# Reading a nanobody interface with RimP, swap by swap

The target is the ribosome maturation factor RimP N-terminal domain-containing protein from Mesomycoplasma.

Target sequence: MDLIEQLKNEFKQILSINFVQENGLNYLRIVTDYRSLKEVEKISIEISDFIDKIETNEKNFILEVLSRGQEFQND

Starting nanobody, numbered sequentially along the chain: QLQLVESGGGLVQAGGSLRLSCTASGSNYSMGWFRQGPGKEREFVAVIFWGDGDTYYVDSVKGRFTISRDNAKNTLYLQMNSLKSEDTAVYYCAAGFGEYQAVFLYWGKGTRVTVSS

Computed backbone of the complex, before any changes:
């Protein structure tokens, strides 16, 4: 089971998930249904911890977790 | 809470060199440098992954900048050589969770680098 499928199975808040190469670096870009910076920070840590615990051939990428919609806006 | 303190910024002539330092209050993070030039968005500069120590750079700095880390001191370095006016920016140290990937959640306040001709 590849990394993307494992993440979708573990985190139901994920709306989309893709690898993207930008400026010489690989990104795993995840859009979530969360709206606040605190929620996105929390799930980012949980996703990062999960990736480190599972067996995967994917390495050396930036994990980028975003909120749904126009923006990642909080006060 | 992880704290990051940058130092080493300043005014330098084009062609010159600077070394930036960033001291972290913790360990076991991938770390990187980002920068924001006048009127521009923050951009990736370099990263070092803590799991294997591999490094990656934005194309515009390859061959000129070197990222390194002293794990004993929890200190990240950016050696900047052959500086150009385009390198003028506030440089931010960032730290991310993960061994072989990084989510950059912790940022320093920045250190200003000005390259004059």
């Amino acid at each position: 089971m590849d990394l993307i499928e494992q993440l979708k199975n573990e985190f139901k808040q994920i709306l989309s998930i893709n690898f993207v190469q930008e400026n010489g670096l690989n990104y795993l870009r995840i859009v979530t249904d969360y709206r606040s910076l605190k929620e996105v920070e929390k799930i980012s840590i949980e996703i990062s911890d999960f990736i480190d615990k599972i067996e995967t051939n994917e390495k050396n990428f930036i994990l980028e977790v975003l909120s749904r919609g126009q923006e990642f806006q909080n006060d | 809470q992880l704290q990051l303190v940058e130092s080493g910024g300043g005014l330098v002539q084009a062609g010159g060199s600077l070394r930036l330092s960033c001291t972290a209050s913790g360990s076991n993070y991938s770390m990187g440098w980002f920068r924001q030039g006048p009127g521009k968005e923050r951009e990736f500069v370099a990263v070092i992954f803590w799991g294997d120590g591999d490094t990656y750079y934005v194309d515009s700095v390859k061959g000129r900048f070197t990222i390194s880390r002293d794990n004993a001191k929890n200190t990240l370095y950016l050696q900047m050589n052959s500086l150009k006016s385009e390198d003028t920016a506030v440089y931010y140290c960032a730290a991310g969770f993960g061994e072989y990937q990084a989510v950059f959640l912790y940022w320093g306040k920045g250190t200003r680098v000005t390259v004059s001709s």

However plausible they look, all structures and binding effects here are computed, not measured.

## 1. G98->H

Problem: Binder G98, in the CDR3 loop, hydrogen-bonds through its backbone to S48 on a target helix. What does G98->H do?

Solution: The mutant ranks lower than the start, and no reliable binding arrangement emerges. A ring may not fit so close to the helix.

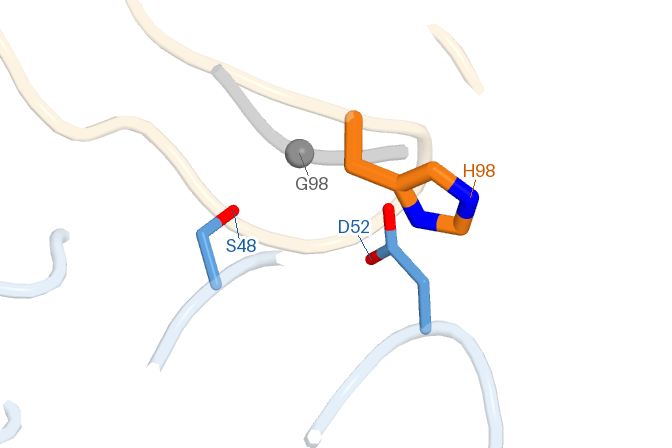
G98->H near target S48 and D52, with the old side chain gray, the new one orange and target residues blue. The close-ups each come from a single predicted structure, whose polar contacts are dashed; the discussion ignores those that don't recur across predictions.

## 2. D52->L

Problem: Binder D52, in CDR2, forms a salt bridge with target K59 and a hydrogen bond with target N60. How does D52->L fare?

Solution: The ranking hardly moves. Leucine finds no lasting contact, so the aspartate's bonds appear dispensable, perhaps because water competes for them.

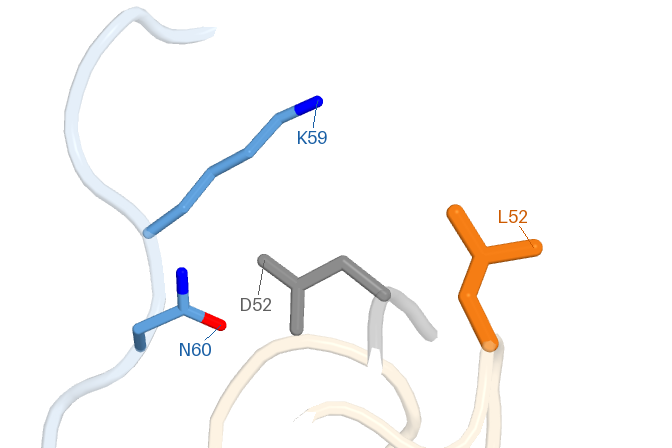
Binder D52->L beside target K59 and N60.

## 3. L105->V

Problem: Binder L105, late in CDR3, rests against target helix residues E41 and I45. Does shortening it with L105->V matter?

Solution: The swap is computed to be neutral. Valine keeps only target E41, while binder V103 gains target S44, possibly compensating.

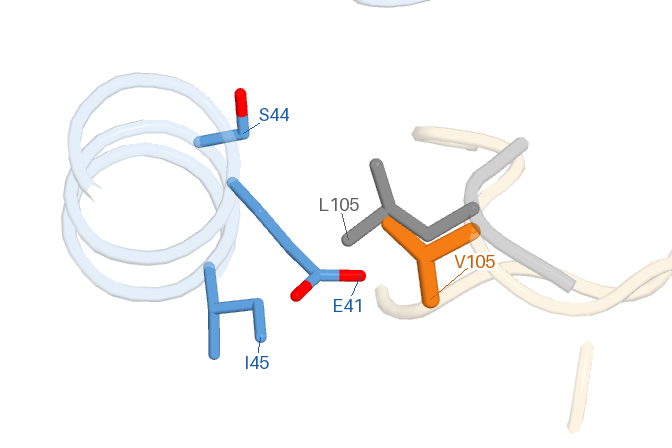
L105->V with target E41, S44 and I45.

## 4. A102->M

Problem: Binder A102 pairs its backbone with those of target F61 and L63, along a strand edge. What follows from A102->M?

Solution: This is computed to be unfavorable, and the complex cannot be modelled with confidence. A long side chain may disturb the backbone pairing.

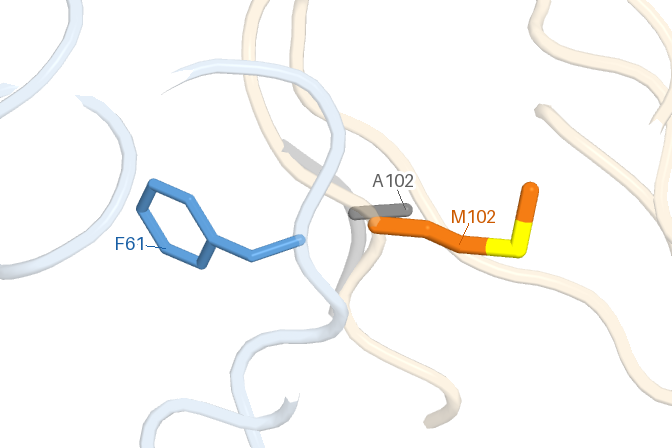
A102->M beside target F61.

## 5. Q101->H

Problem: Binder Q101, in CDR3, hydrogen-bonds to the side chain and backbone of target S48 and lies against S48, I51 and F61. How does Q101->H compare?

Solution: It ranks far higher and replaces the start as the running best. Histidine loses the backbone bond, keeps the other contacts and adds target L63. Its flat ring probably fills the space between helix and strand better while still offering a polar group.

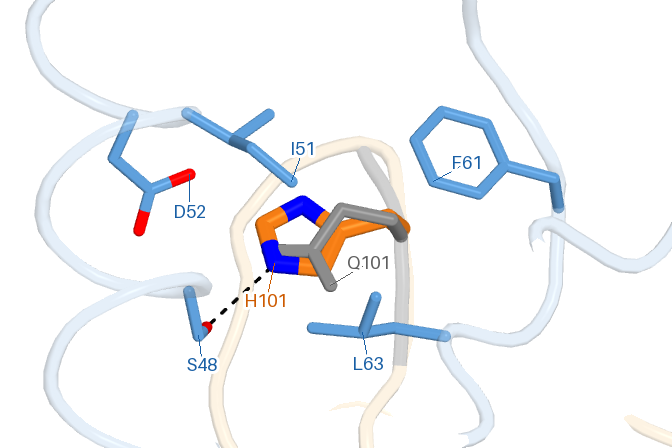
Q101->H among target S48, I51, D52, F61 and L63.

## 6. F49->S and Y56->H

Problem: Around CDR2, binder F49 contacts target N60 and F61, while binder Y56 touches target L25 and N60, hydrogen-bonding to the latter. What happens with F49->S and Y56->H together?

Solution: The mutant ranks far lower than the running best, and its placement is uncertain. Lost packing against the target loop may contribute, but neither swap can be blamed alone.

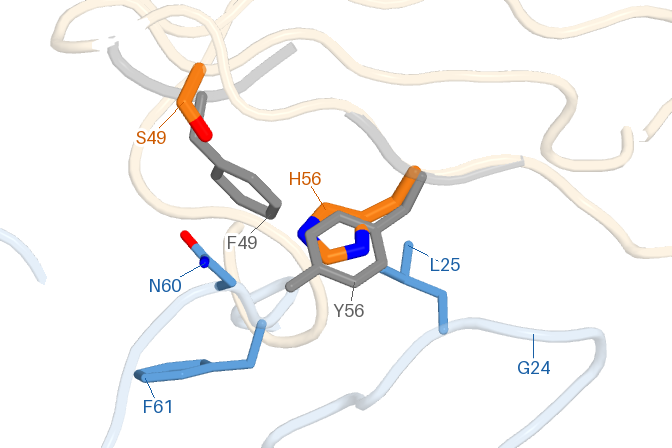
F49->S and Y56->H laid onto the earlier design's pose, with target G24, L25, N60 and F61.

## 7. D54->N and F97->R

Problem: Binder D54, in CDR2, hydrogen-bonds to target N60, and binder F97, in CDR3, leans on target I45. Where do D54->N and F97->R put the design?

Solution: The pair is computed to be favorable, and both join H101 in the running best. Each position keeps its contact, and R97 adds a salt bridge to target D49, although binder D52 loses its bridge to target K59. Both swaps make the binder less negative, which may suit this acidic target; their separate shares are unknown.

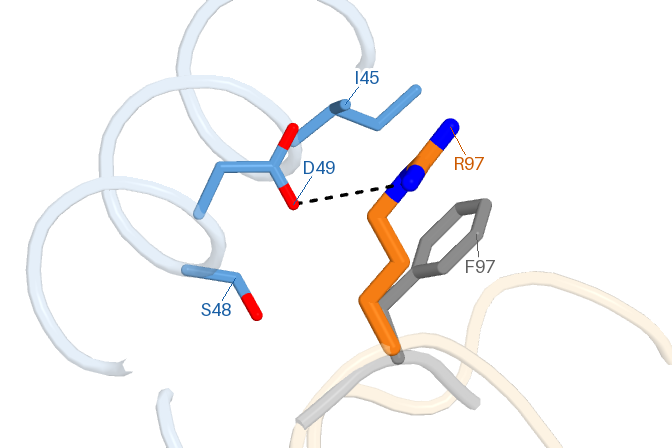
F97->R with target I45, S48 and D49.

## 8. E99->W

Problem: Binder E99 makes a backbone hydrogen bond to target D52, with their negative charges close together. What does E99->W change?

Solution: The mutant ranks level with the running best, so E99 stays. Tryptophan retains the bond and lies against target D52. The repulsion it removes is probably mild.

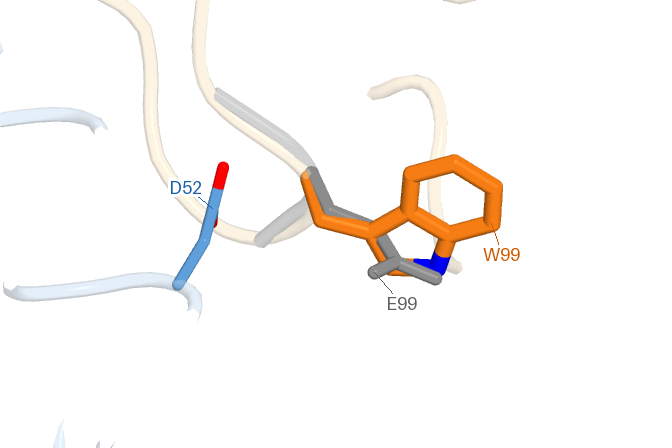
E99->W beside target D52.

## 9. V47->M and F49->L

Problem: Binder framework residue V47 touches target L25, and binder F49 touches target N60 and F61. How do V47->M and F49->L fare?

Solution: Together they are computed to be neutral and are not kept. M47 contacts target I62 instead, L49 retains only target N60, and binder D52 and N54 lose their bonds to N60. New hydrophobic contact may offset the losses.

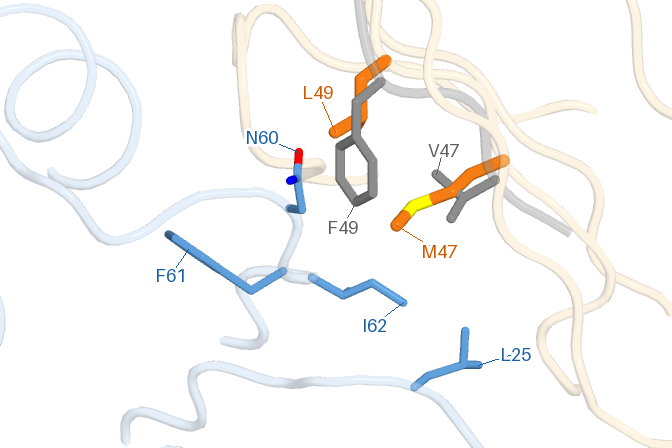
V47->M and F49->L with target L25, N60, F61 and I62.

## 10. F49->T and Y56->T

Problem: The rings of binder F49 and Y56 together cover target L25, N60 and F61. What is the effect of F49->T with Y56->T?

Solution: The ranking is about the same, and the running best stands. T49 only grazes target N60 and T56 only grazes target L25, while binder N54 and A102 gain packing against target N60 and I62, respectively. The rings thus seem replaceable, though the contacts do not explain why threonines are tolerated when serine with histidine is not.

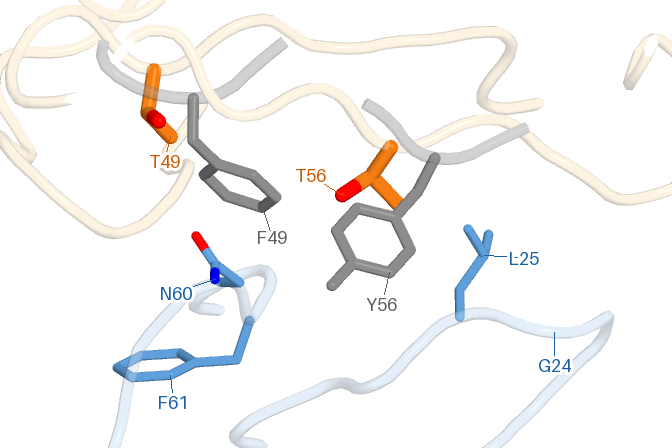
F49->T and Y56->T near target G24, L25, N60 and F61.

## 11. H101->G

Problem: In the running best, binder H101 hydrogen-bonds to target S48 and sits against S48, I51 and F61. What does H101->G do?

Solution: The swap is computed to be unfavorable. Glycine just brushes target F61. Contacts gained elsewhere apparently cannot make up for the space left between helix and strand.

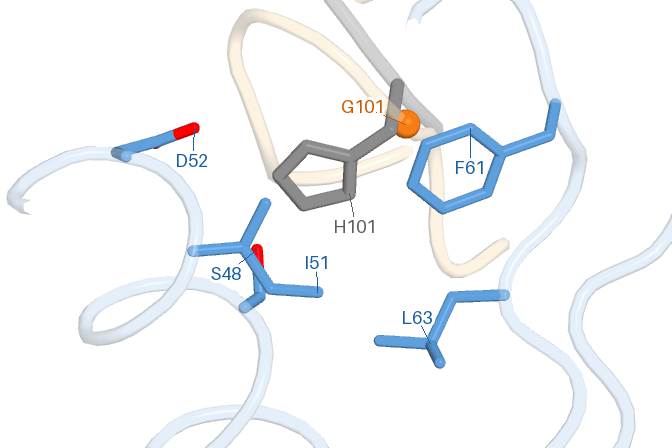
H101->G among target S48, I51, D52, F61 and L63.

## 12. D52->L and R97->E

Problem: Binder D52 hydrogen-bonds to target N60, while binder R97 touches target I45 and bridges to target D49. How do D52->L and R97->E rank?

Solution: They rank far lower. L52 has no stable partner, and E97 scarcely reaches target S48. Since D52->L alone is neutral in the starting design, the likelier cause is the charge reversal near target D49, though it is not tested separately.

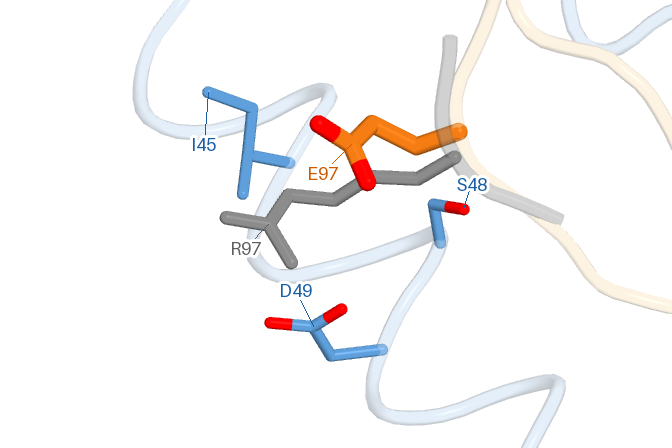
R97->E with target I45, S48 and D49.

## 13. W50->R

Problem: Binder W50, in CDR2, has no consistent contact with the target. What comes of W50->R?

Solution: The mutant ranks higher and becomes the running best. Arginine makes only glancing contact with target D52. Attraction to the acidic helix is a possible reason, but the contacts alone do not explain the gain.

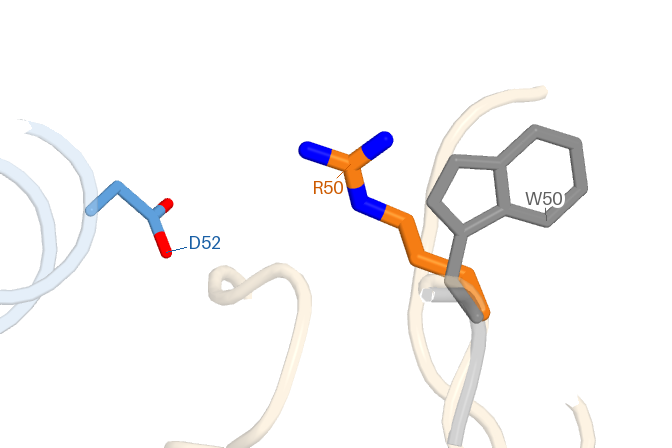
W50->R near target D52.

## 14. F49->N

Problem: Binder F49 still lies against target N60 and F61. How does the polar swap F49->N fare?

Solution: It is computed to be unfavorable. N49 hydrogen-bonds to target N60, and binder R50 gains a salt bridge to target D52. However, binder D52 and N54 lose their bonds to N60, and binder V47 leaves target L25. The new contacts seem not to repay that rearrangement.

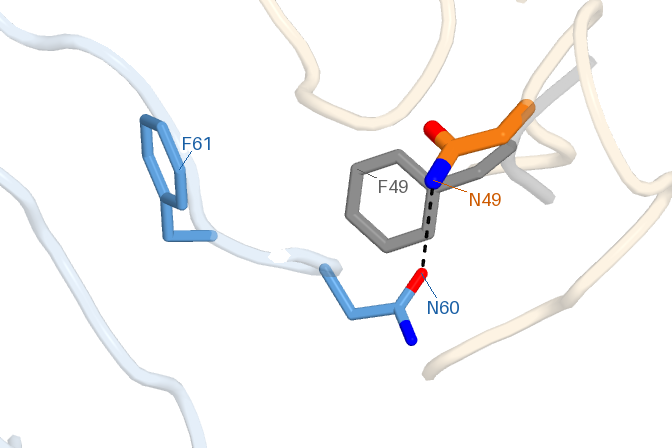
F49->N beside target N60 and F61.

## 15. E99->N and V103->K

Problem: In CDR3, binder E99 bonds through its backbone to the like-charged target D52, and binder V103 touches target L63. What about E99->N with V103->K?

Solution: The ranking holds steady, and neither swap is kept. The bond and the L63 contact survive, while N99 packs against target D52 and K103 reaches target S44. Making the binder more positive is apparently not enough in itself.

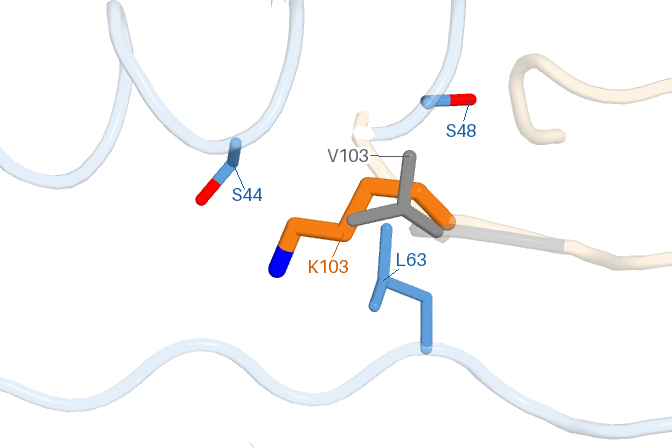
V103->K with target S44, S48 and L63.

## 16. V103->W

Problem: Binder V103 contacts only target L63. What does the much bulkier V103->W do?

Solution: It is computed to be neutral, so valine stays. Tryptophan spans target E41, S44, I45 and L63, but binder L105 loses I45. The ring may partly be taking over its neighbor's job.

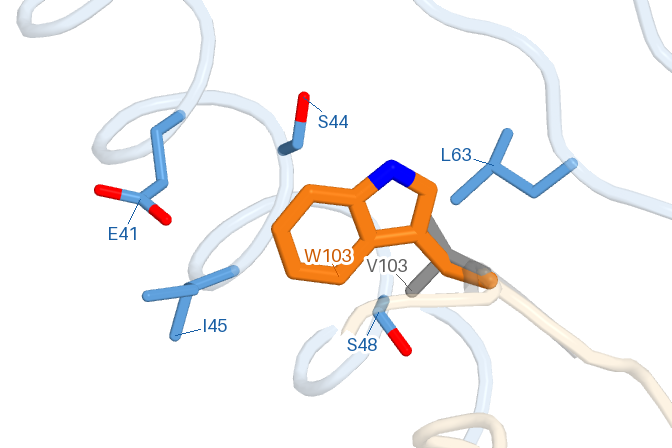
V103->W among target E41, S44, I45, S48 and L63.

## 17. H101->Y and A102->V

Problem: Binder H101 bonds to target S48 and nestles against I51, F61 and L63, while binder A102 pairs with the target backbone at F61 and L63. How do H101->Y and A102->V compare?

Solution: The mutant ranks alongside the running best without replacing it. Y101 adds hydrogen bonds to target D52 and the S48 backbone, while binder E99 loses its bond to that aspartate. V102 keeps the pairing and touches target I62. Another polar ring with a compact neighbor seems to serve about equally well.

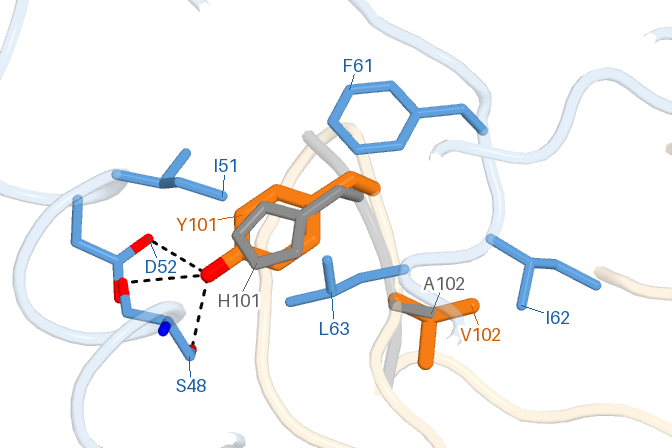
H101->Y and A102->V with target S48, I51, D52, F61, I62 and L63.

## 18. G98->R

Problem: Binder G98 now only skims target S48 and D52 on the acidic helix. What is the effect of G98->R?

Solution: The swap is computed to be strongly unfavorable, with no dependable model of the complex. As with histidine here, the side chain may lack room, or the loop may need glycine's backbone freedom.

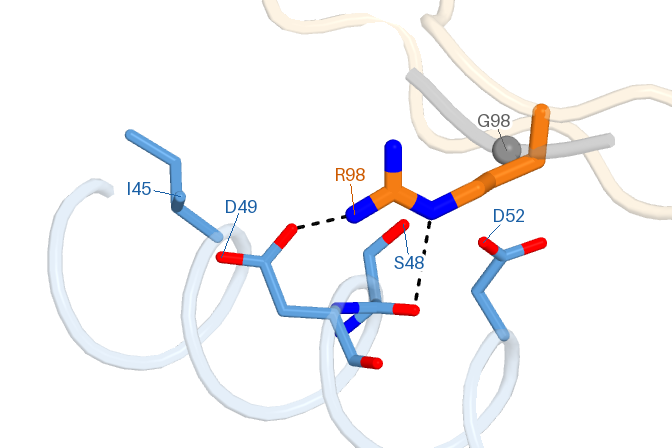
G98->R near target I45, S48, D49 and D52.

## 19. R50->N

Problem: Binder R50 lightly contacts target D52. Where does R50->N rank?

Solution: It ranks about the same, and R50 is retained. Asparagine makes no persistent contact, while binder E99 settles against target D52. Positive charge therefore seems unnecessary here, and the earlier gain may owe more to removing tryptophan.

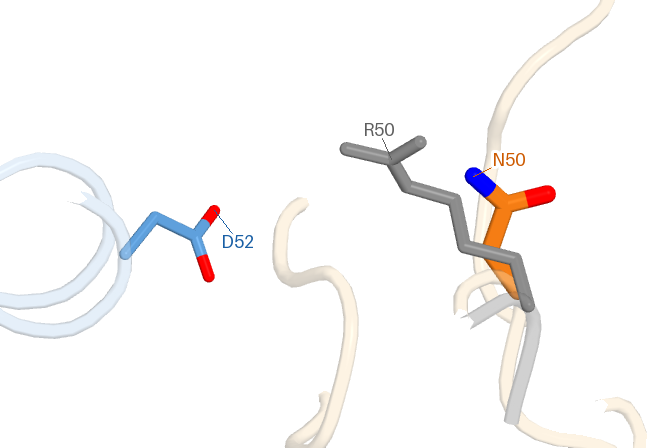
R50->N near target D52.

## The overall best

The overall best is mutant 13, which carries W50->R, D54->N, F97->R and Q101->H. It ranks far higher than the start, and its interface is predicted with confidence.

Final sequence: QLQLVESGGGLVQAGGSLRLSCTASGSNYSMGWFRQGPGKEREFVAVIFRGDGNTYYVDSVKGRFTISRDNAKNTLYLQMNSLKSEDTAVYYCAAGRGEYHAVFLYWGKGTRVTVSS

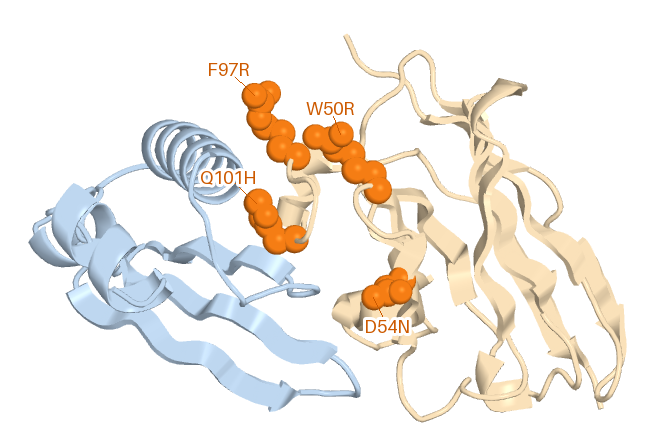
The final complex, with the target pale blue, the binder pale orange and side chains that differ from the start as orange spheres.

## What this target wants from a binder

The predictions favor a CDR3 that pairs its backbone with target N60, F61 and L63 through binder positions 100 and 102, and fills the space beside target S48, I51 and F61 from position 101. A ring that can hydrogen-bond suits that spot: histidine ranks above glutamine and glycine, and tyrosine matches it when accompanied by V102. Nearby, they favor glycine at binder 98 and a compact residue at 102.

Arginine at binder 97, facing target D49, is favored together with N54. At binder 50, arginine ranks above tryptophan, and asparagine does about as well as arginine. Binder F49 and Y56 cover target L25, N60 and F61; some paired replacements match them, but none tried ranks higher.

The swaps to avoid, by these predictions, are bulky residues at binder 98, methionine at 102, glycine at 101, asparagine at 49, F49->S with Y56->H, and probably an acid at 97. Binder positions 99, 103 and 105 tolerate the swaps tried, but extra contacts there bring no gain in predicted binding.